The target is the bacterial ribosome hibernation promoting factor.

Target sequence: MLVKISARHGQLSPELQQFIREKAEKLVHYFERLTAVEVTVDLKGDTKQVEFLVSAEHKHDFVARESAGDVRAAVDLIMDKLEKQLTRYKEKIQDHRRTPPMGGLP

Starting binder sequence: LEEEARRLMEEGRRLAAEVRRMLARSGPESDPEKREDIHMYLNMIGEAMYLIERTDDEARLRRFMRMLRDFMEELREIVAQ

Computed backbone of the complex, before any changes:
Amino acid sequence: MLVKISARHGQLSPELQQFIREKAEKLVHYFERLTAVEVTVDLKGDTKQVEFLVSAEHKHDFVARESAGDVRAAVDLIMDKLEKQLTRYKEKIQDHRRTPPMGGLP
Amino acid sequence: LEEEARRLMEEGRRLAAEVRRMLARSGPESDPEKREDIHMYLNMIGEAMYLIERTDDEARLRRFMRMLRDFMEELREIVAQ
Repeated sequence: MLVKISARHGQLSPELQQFIREKAEKLVHYFERLTAVEVTVDLKGDTKQVEFLVSAEHKHDFVARESAGDVRAAVDLIMDKLEKQLTRYKEKIQDHRRTPPMGGLP
Repeated sequence: LEEEARRLMEEGRRLAAEVRRMLARSGPESDPEKREDIHMYLNMIGEAMYLIERTDDEARLRRFMRMLRDFMEELREIVAQ
């Protein structure tokens, strides 16, 4: 899984980039078929905006964005959103692929 | 492409408004897992439209439009259950 981190209107410290990378890499625990995560951080103003664009196999994408006074806080909120999105998607494709046709249909 | 994006976002806004009205008419205790999934897809639809409005790059615009179409299709399927 490839992780790309970009910043607007400022620079991210090496420690903050490592924090973001480590969080992004944990997303494979919820759904293993992820191919890339693109993280954009906008440092303009008092409210920092963070965006995760998550790519899965077969061109399935996920998106989460948050704004907070601190980049780490925004990332943590995004991780909560993506966990739900990835978990729900994994459940959906497993049910469709594993669930036999329902009995009672002619 | 830009006309297609505008039309798609209009369709997304109409779908979101219709689904929100359906949520308001149904009781909060009816199928709470389905209602949670509906809210999740409504949020993702909003995020996709936000990205469409902010991008000048054609490749990214095509990607975000695909995301919006996929989210809308999923929402329609959930609502139809």

All structures and binding changes described here are computational predictions, and none has been checked by experiment.

Arg66Leu is predicted to impair binding relative to the starting design. On the binder's helix 3, Arg66 lies against the target's Lys59 and hydrogen-bonds to its backbone. Leucine is shorter, has no side-chain donor and finds no lasting contact, which probably accounts for the loss.

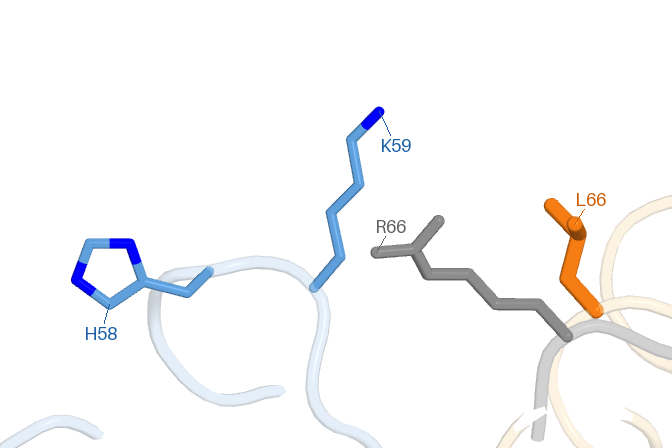
Arg66Leu beside target His58 and Lys59, with the old side chain in gray, the new one in orange and target residues in blue. Each close-up shows one of several predicted models, with close polar atoms joined by dashes; the text counts only contacts that most of the models share.

Asp37Glu + Arg60Asn + Arg63Trp is strongly disfavored by the calculation. In the starting binder, Asp37 pairs with target Arg88 and Arg60 with target Glu38, while Arg63 engages the target's strands through Glu38, Leu53, Ser55 and Asp61. The variant cannot be placed reliably, so its contacts are unknown. Removing arginines from an acidic patch is a plausible cause, though no single mutation can be blamed.

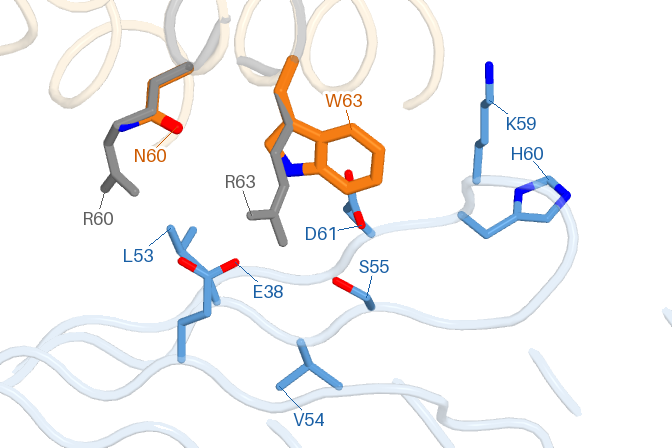
Arg63Trp and Arg60Asn, superimposed on the earlier design's pose, near target Glu38, Leu53, Ser55 and Asp61.

Asp70Glu leaves predicted binding about the same. The aspartate on binder helix 3 only grazes target Lys59, whereas the longer glutamate hydrogen-bonds to target His60. The new bond brings no evident benefit, and the mutation is not kept.

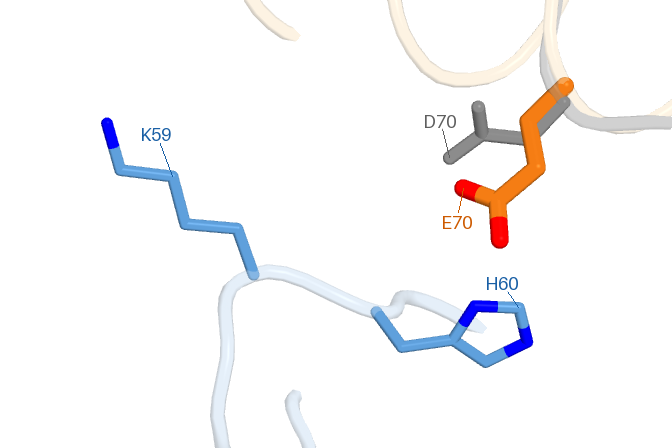
Asp70Glu with target Lys59 and His60.

Glu47Gly + Arg66Ala + Glu77Ser is expected to reduce affinity sharply. Glu47, on binder helix 2, rests on target Val63 and pairs with target Arg65, while glycine hardly reaches the surface and may also weaken the helix. The other mutations give up contacts with target Lys59 and Lys92, and binder Glu36 loses its salt bridge to target Arg88. The damage may well be cumulative.

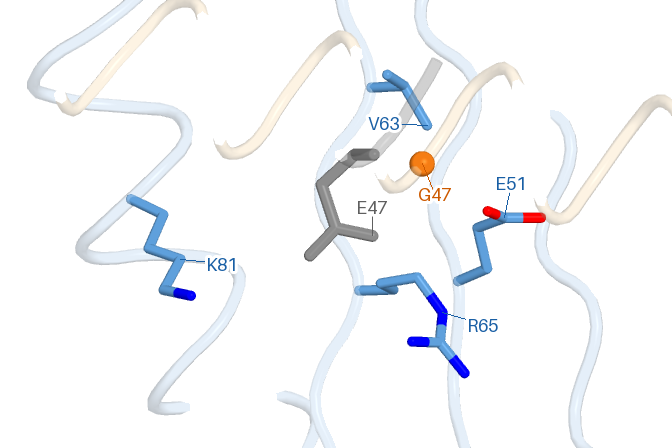
Glu47Gly among target Glu51, Val63, Arg65 and Lys81.

Met67Ile is predicted to destabilize the complex. From binder helix 3, methionine spreads across target Leu53, Asp61 and Val63; isoleucine no longer reaches Leu53, and several salt bridges rearrange elsewhere. A long, flexible side chain seems to fit these strands better than a β-branched one.

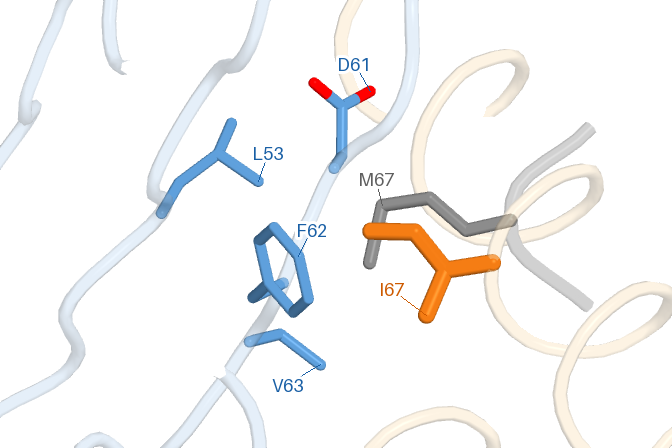
Met67Ile facing target Leu53, Asp61 and Val63.

Glu33Arg is predicted to improve binding, and this becomes the best design so far. The glutamate on binder helix 2 forms a salt bridge with target Arg88. Arginine instead lies along that residue and pairs with target Glu91. Apparently the packing and the new partner outweigh the cost of bringing like charges together.

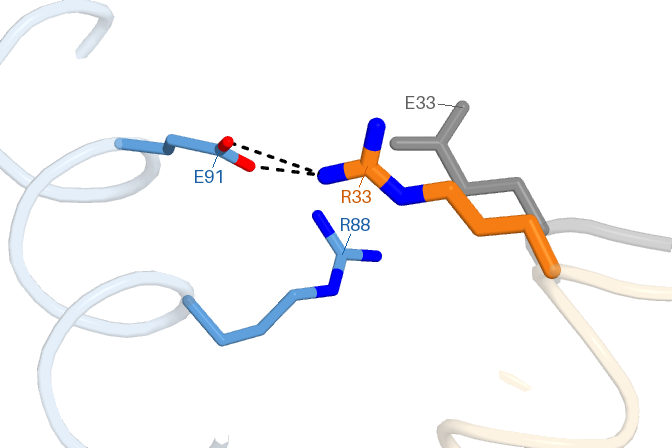
Glu33Arg with target Arg88 and Glu91.

Added to that design, Pro28Gly + Asn43Asp + Glu47Val is expected to enhance affinity, and all three mutations are carried forward in the best design so far. On binder helix 2, Asp43 turns a glancing contact with target Lys81 into a salt bridge. Binder Val47 gives up the salt bridge to target Arg65 but still packs against it and Val63, and binder Tyr50 gains a hydrogen bond to that arginine. Position 28, in a binder loop, has no stable target contact either way. The new charge pair is an attractive explanation, but its contribution is not isolated.

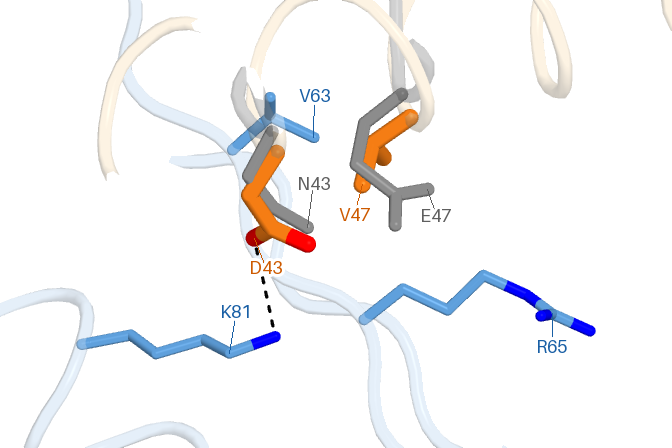
Glu47Val and Asn43Asp opposite target Val63, Arg65 and Lys81.

With Asp70Gln, computed binding is essentially unchanged from the new best design so far. Glutamine leans on target His60 where aspartate had no persistent partner, but reaching this histidine again seems to add little.

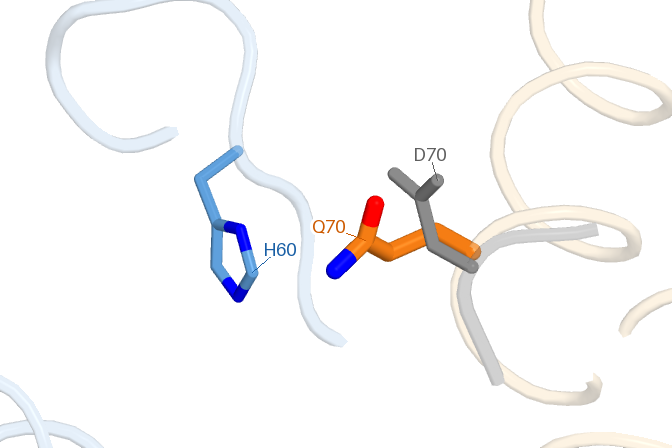
Asp70Gln next to target His60.

Leu51Lys is neither favored nor disfavored by the calculation. The leucine on binder helix 2 only brushes target Glu51 and Val63, while lysine packs against that glutamate and forms a salt bridge. The cost of desolvating the charges may cancel their attraction, and leucine stays.

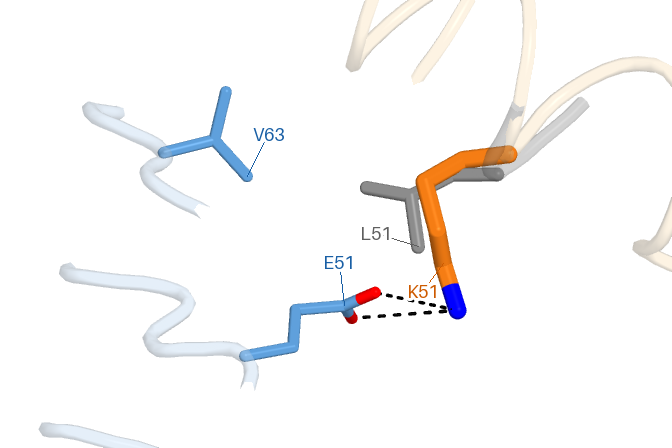
Leu51Lys with target Glu51 and Val63.

Glu36Asp has little effect on expected affinity. Glutamate reaches from binder helix 2 to form salt bridges with target Lys84 and Arg88, whereas the shorter aspartate just skims Lys84. Those bridges appear dispensable here, although the glutamate is retained.

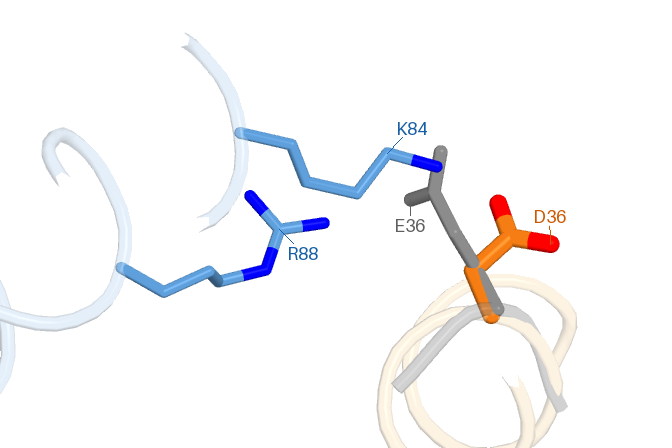
Glu36Asp near target Lys84 and Arg88.

Glu73Arg is also neutral in the calculation. The glutamate on binder helix 3 makes only marginal contact with target Gly103 and Gly104, and arginine makes none that lasts, so the charge reversal probably has little to act on.

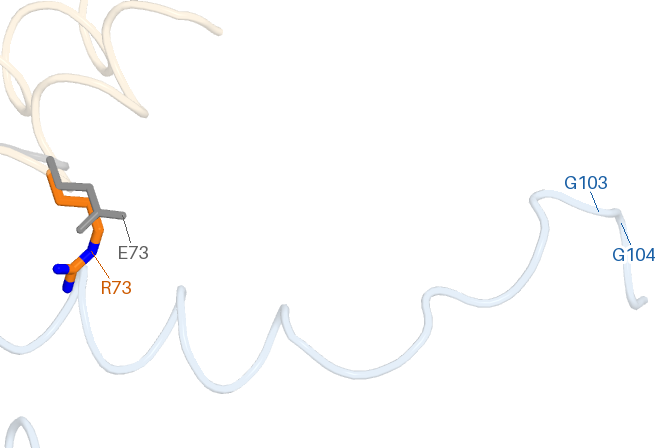
Glu73Arg with target Gly103 and Gly104.

Asp43Met + Tyr50His + Arg66Phe is predicted to destabilize the complex severely. Binder Met43 trades the salt bridge with target Lys81 for faint contacts, and binder Phe66 scarcely meets target Lys59, against which the arginine packed. Binder His50 preserves both the hydrogen bond and the packing with target Arg65. Suspicion therefore falls on positions 43 and 66, though the histidine cannot be cleared.

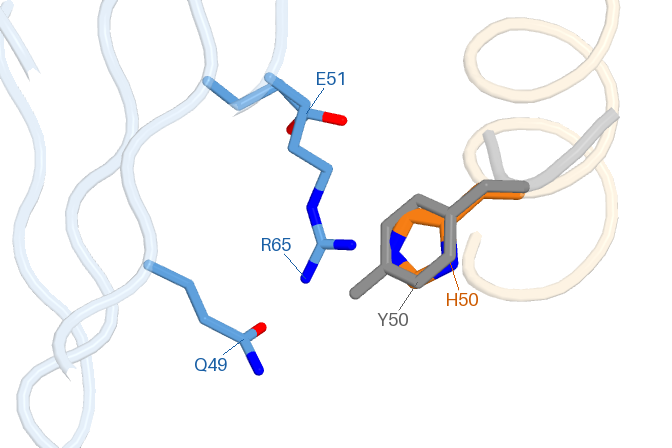
Tyr50His beside target Gln49, Glu51 and Arg65.

Leu51Trp is expected to reduce affinity. Unlike the loosely engaged leucine, tryptophan packs against target Glu51 and hydrogen-bonds to it, and binder Glu74 gains packing with target Lys92. These added contacts do not explain the result.

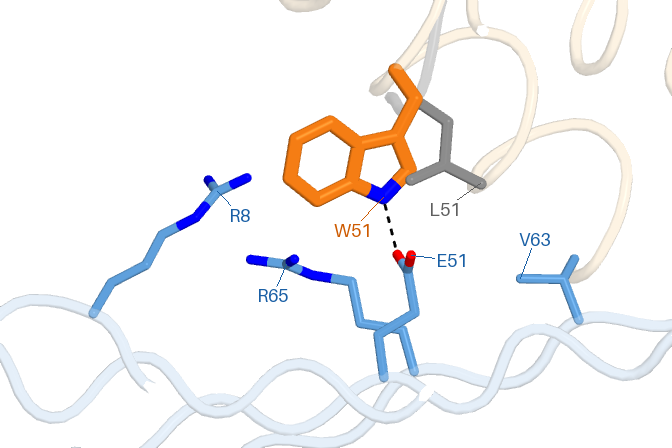
Leu51Trp among target Arg8, Glu51, Val63 and Arg65.

For Met40Thr, predicted binding holds roughly steady. The methionine on binder helix 2 covers Lys84, Gln85 and Arg88 of the target helix, while threonine only grazes the first two. Target Arg88 loses its contacts with binder Arg33 and Glu36 but picks up binder Tyr41 and Glu74, an exchange that may compensate. Methionine remains in the best design so far.

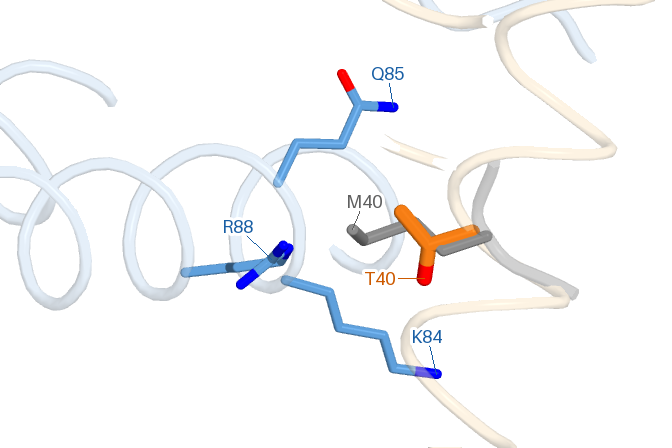
Met40Thr facing target Lys84, Gln85 and Arg88.

Tyr41Leu + Leu51Phe + Glu73Ala is disfavored by the calculation. Binder Phe51 settles against target Glu51 and Val63, while binder Leu41 and Ala73 make no lasting contact, at positions that had little or none before. Elsewhere, binder Arg33 and Glu36 lose their packing on target Arg88 and Lys84, respectively. Taken with the tryptophan result, this suggests that aromatic bulk at binder position 51 is unhelpful, although the other mutations may contribute.

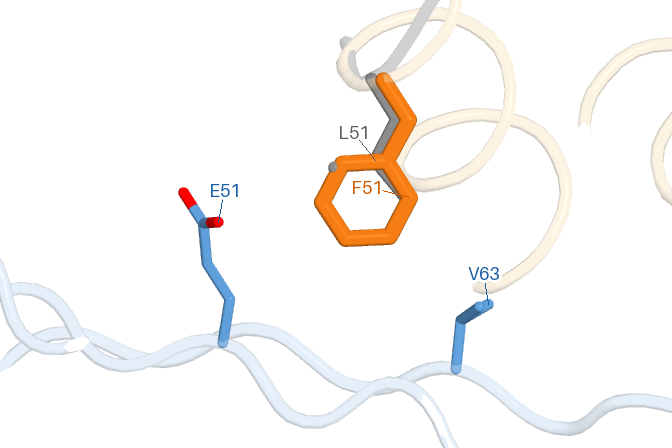
Leu51Phe with target Glu51 and Val63.

Glu73Tyr makes no appreciable difference to expected affinity. The light touch on target Gly103 and Gly104 disappears, and the ring finds no stable partner in its place.

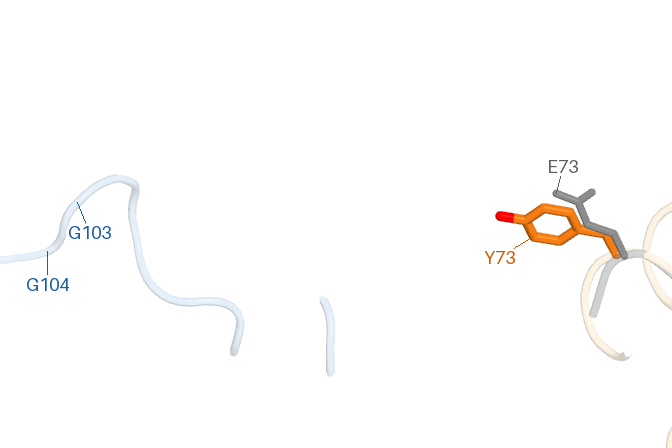
Glu73Tyr shown with target Gly103 and Gly104.

Asp37Gln + Tyr41Asp + Tyr50Lys is predicted to impair binding greatly. The binder loses the charge that pairs Asp37 with target Arg88, and a positive lysine replaces the tyrosine that packs and hydrogen-bonds with target Arg65; binder Tyr41 had no steady contact to lose. Disruption at either arginine could be responsible, but the modelled pose is too uncertain to say.

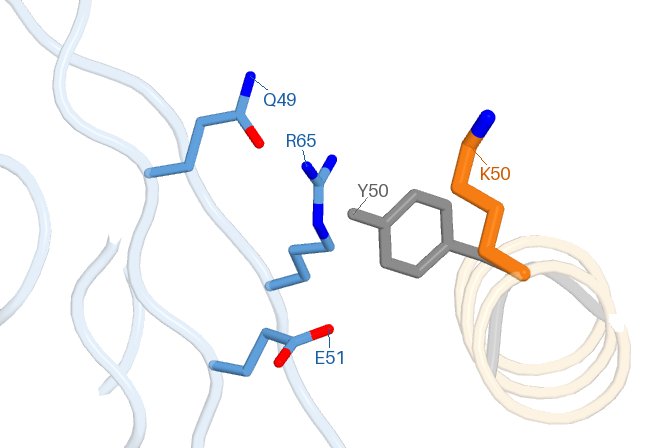
Tyr50Lys, superimposed on the earlier design's pose, near target Gln49, Glu51 and Arg65.

Glu73Thr leaves the predicted stability of the complex about where it was, and is not adopted. Like arginine and tyrosine, threonine loses the faint contact with target Gly103 and Gly104, which suggests that this binder position contributes little.

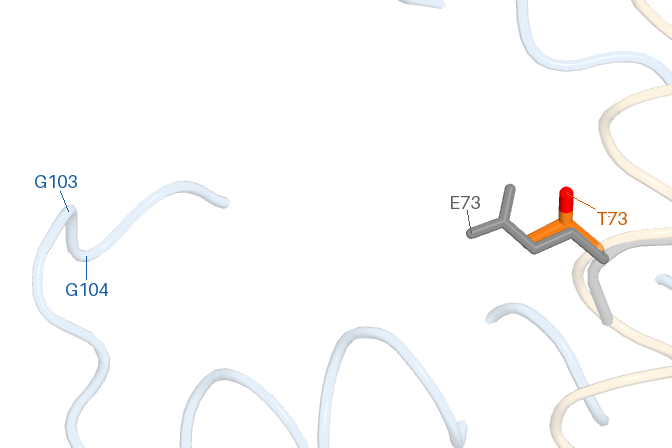
Glu73Thr and target Gly103 and Gly104.

The best design overall carries Pro28Gly + Glu33Arg + Asn43Asp + Glu47Val. It is predicted to bind far better than the starting design, and its interface is modelled with confidence.

Final binder sequence: LEEEARRLMEEGRRLAAEVRRMLARSGGESDPRKREDIHMYLDMIGVAMYLIERTDDEARLRRFMRMLRDFMEELREIVAQ

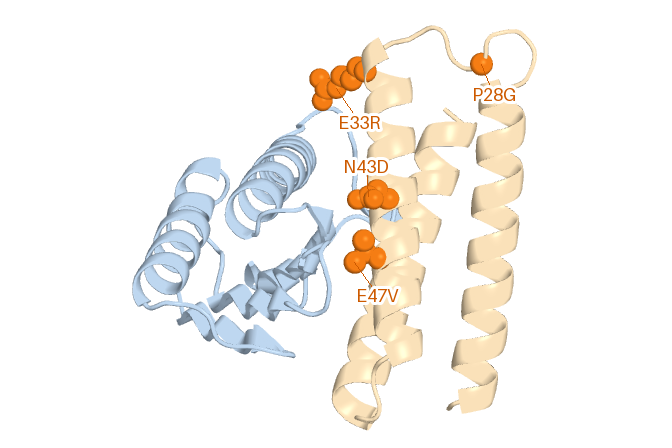
The whole final complex, with the target in pale blue, the binder in pale orange and side chains that differ from the start as orange spheres.

Against this target, the predictions favor a binder whose helix 2 complements the charged target helix: arginine at 33 for target Glu91, and aspartates at 37 and 43 for target Arg88 and Lys81, although the aspartates were only tested in combinations. Binder Met40 and Met44 pack on the same helix, with threonine tolerated at 40. Binder Val47 and Tyr50 supply nonpolar packing and a hydrogen bond around target Val63 and Arg65.

On binder helix 3, the predictions favor a flexible methionine at 67, flanked by Phe64 and Phe71, over target Leu53 and Val63. They also favor keeping the binder's arginines at 60 and 63 for target Glu38 and Asp61, and at 66 for the target's Lys59 loop. They disfavor replacing those arginines with uncharged residues, isoleucine at 67 and, probably, aromatic side chains at 51. The substitutions tried singly at binder positions 36, 70 and 73 make little predicted difference, even when they add or remove a contact.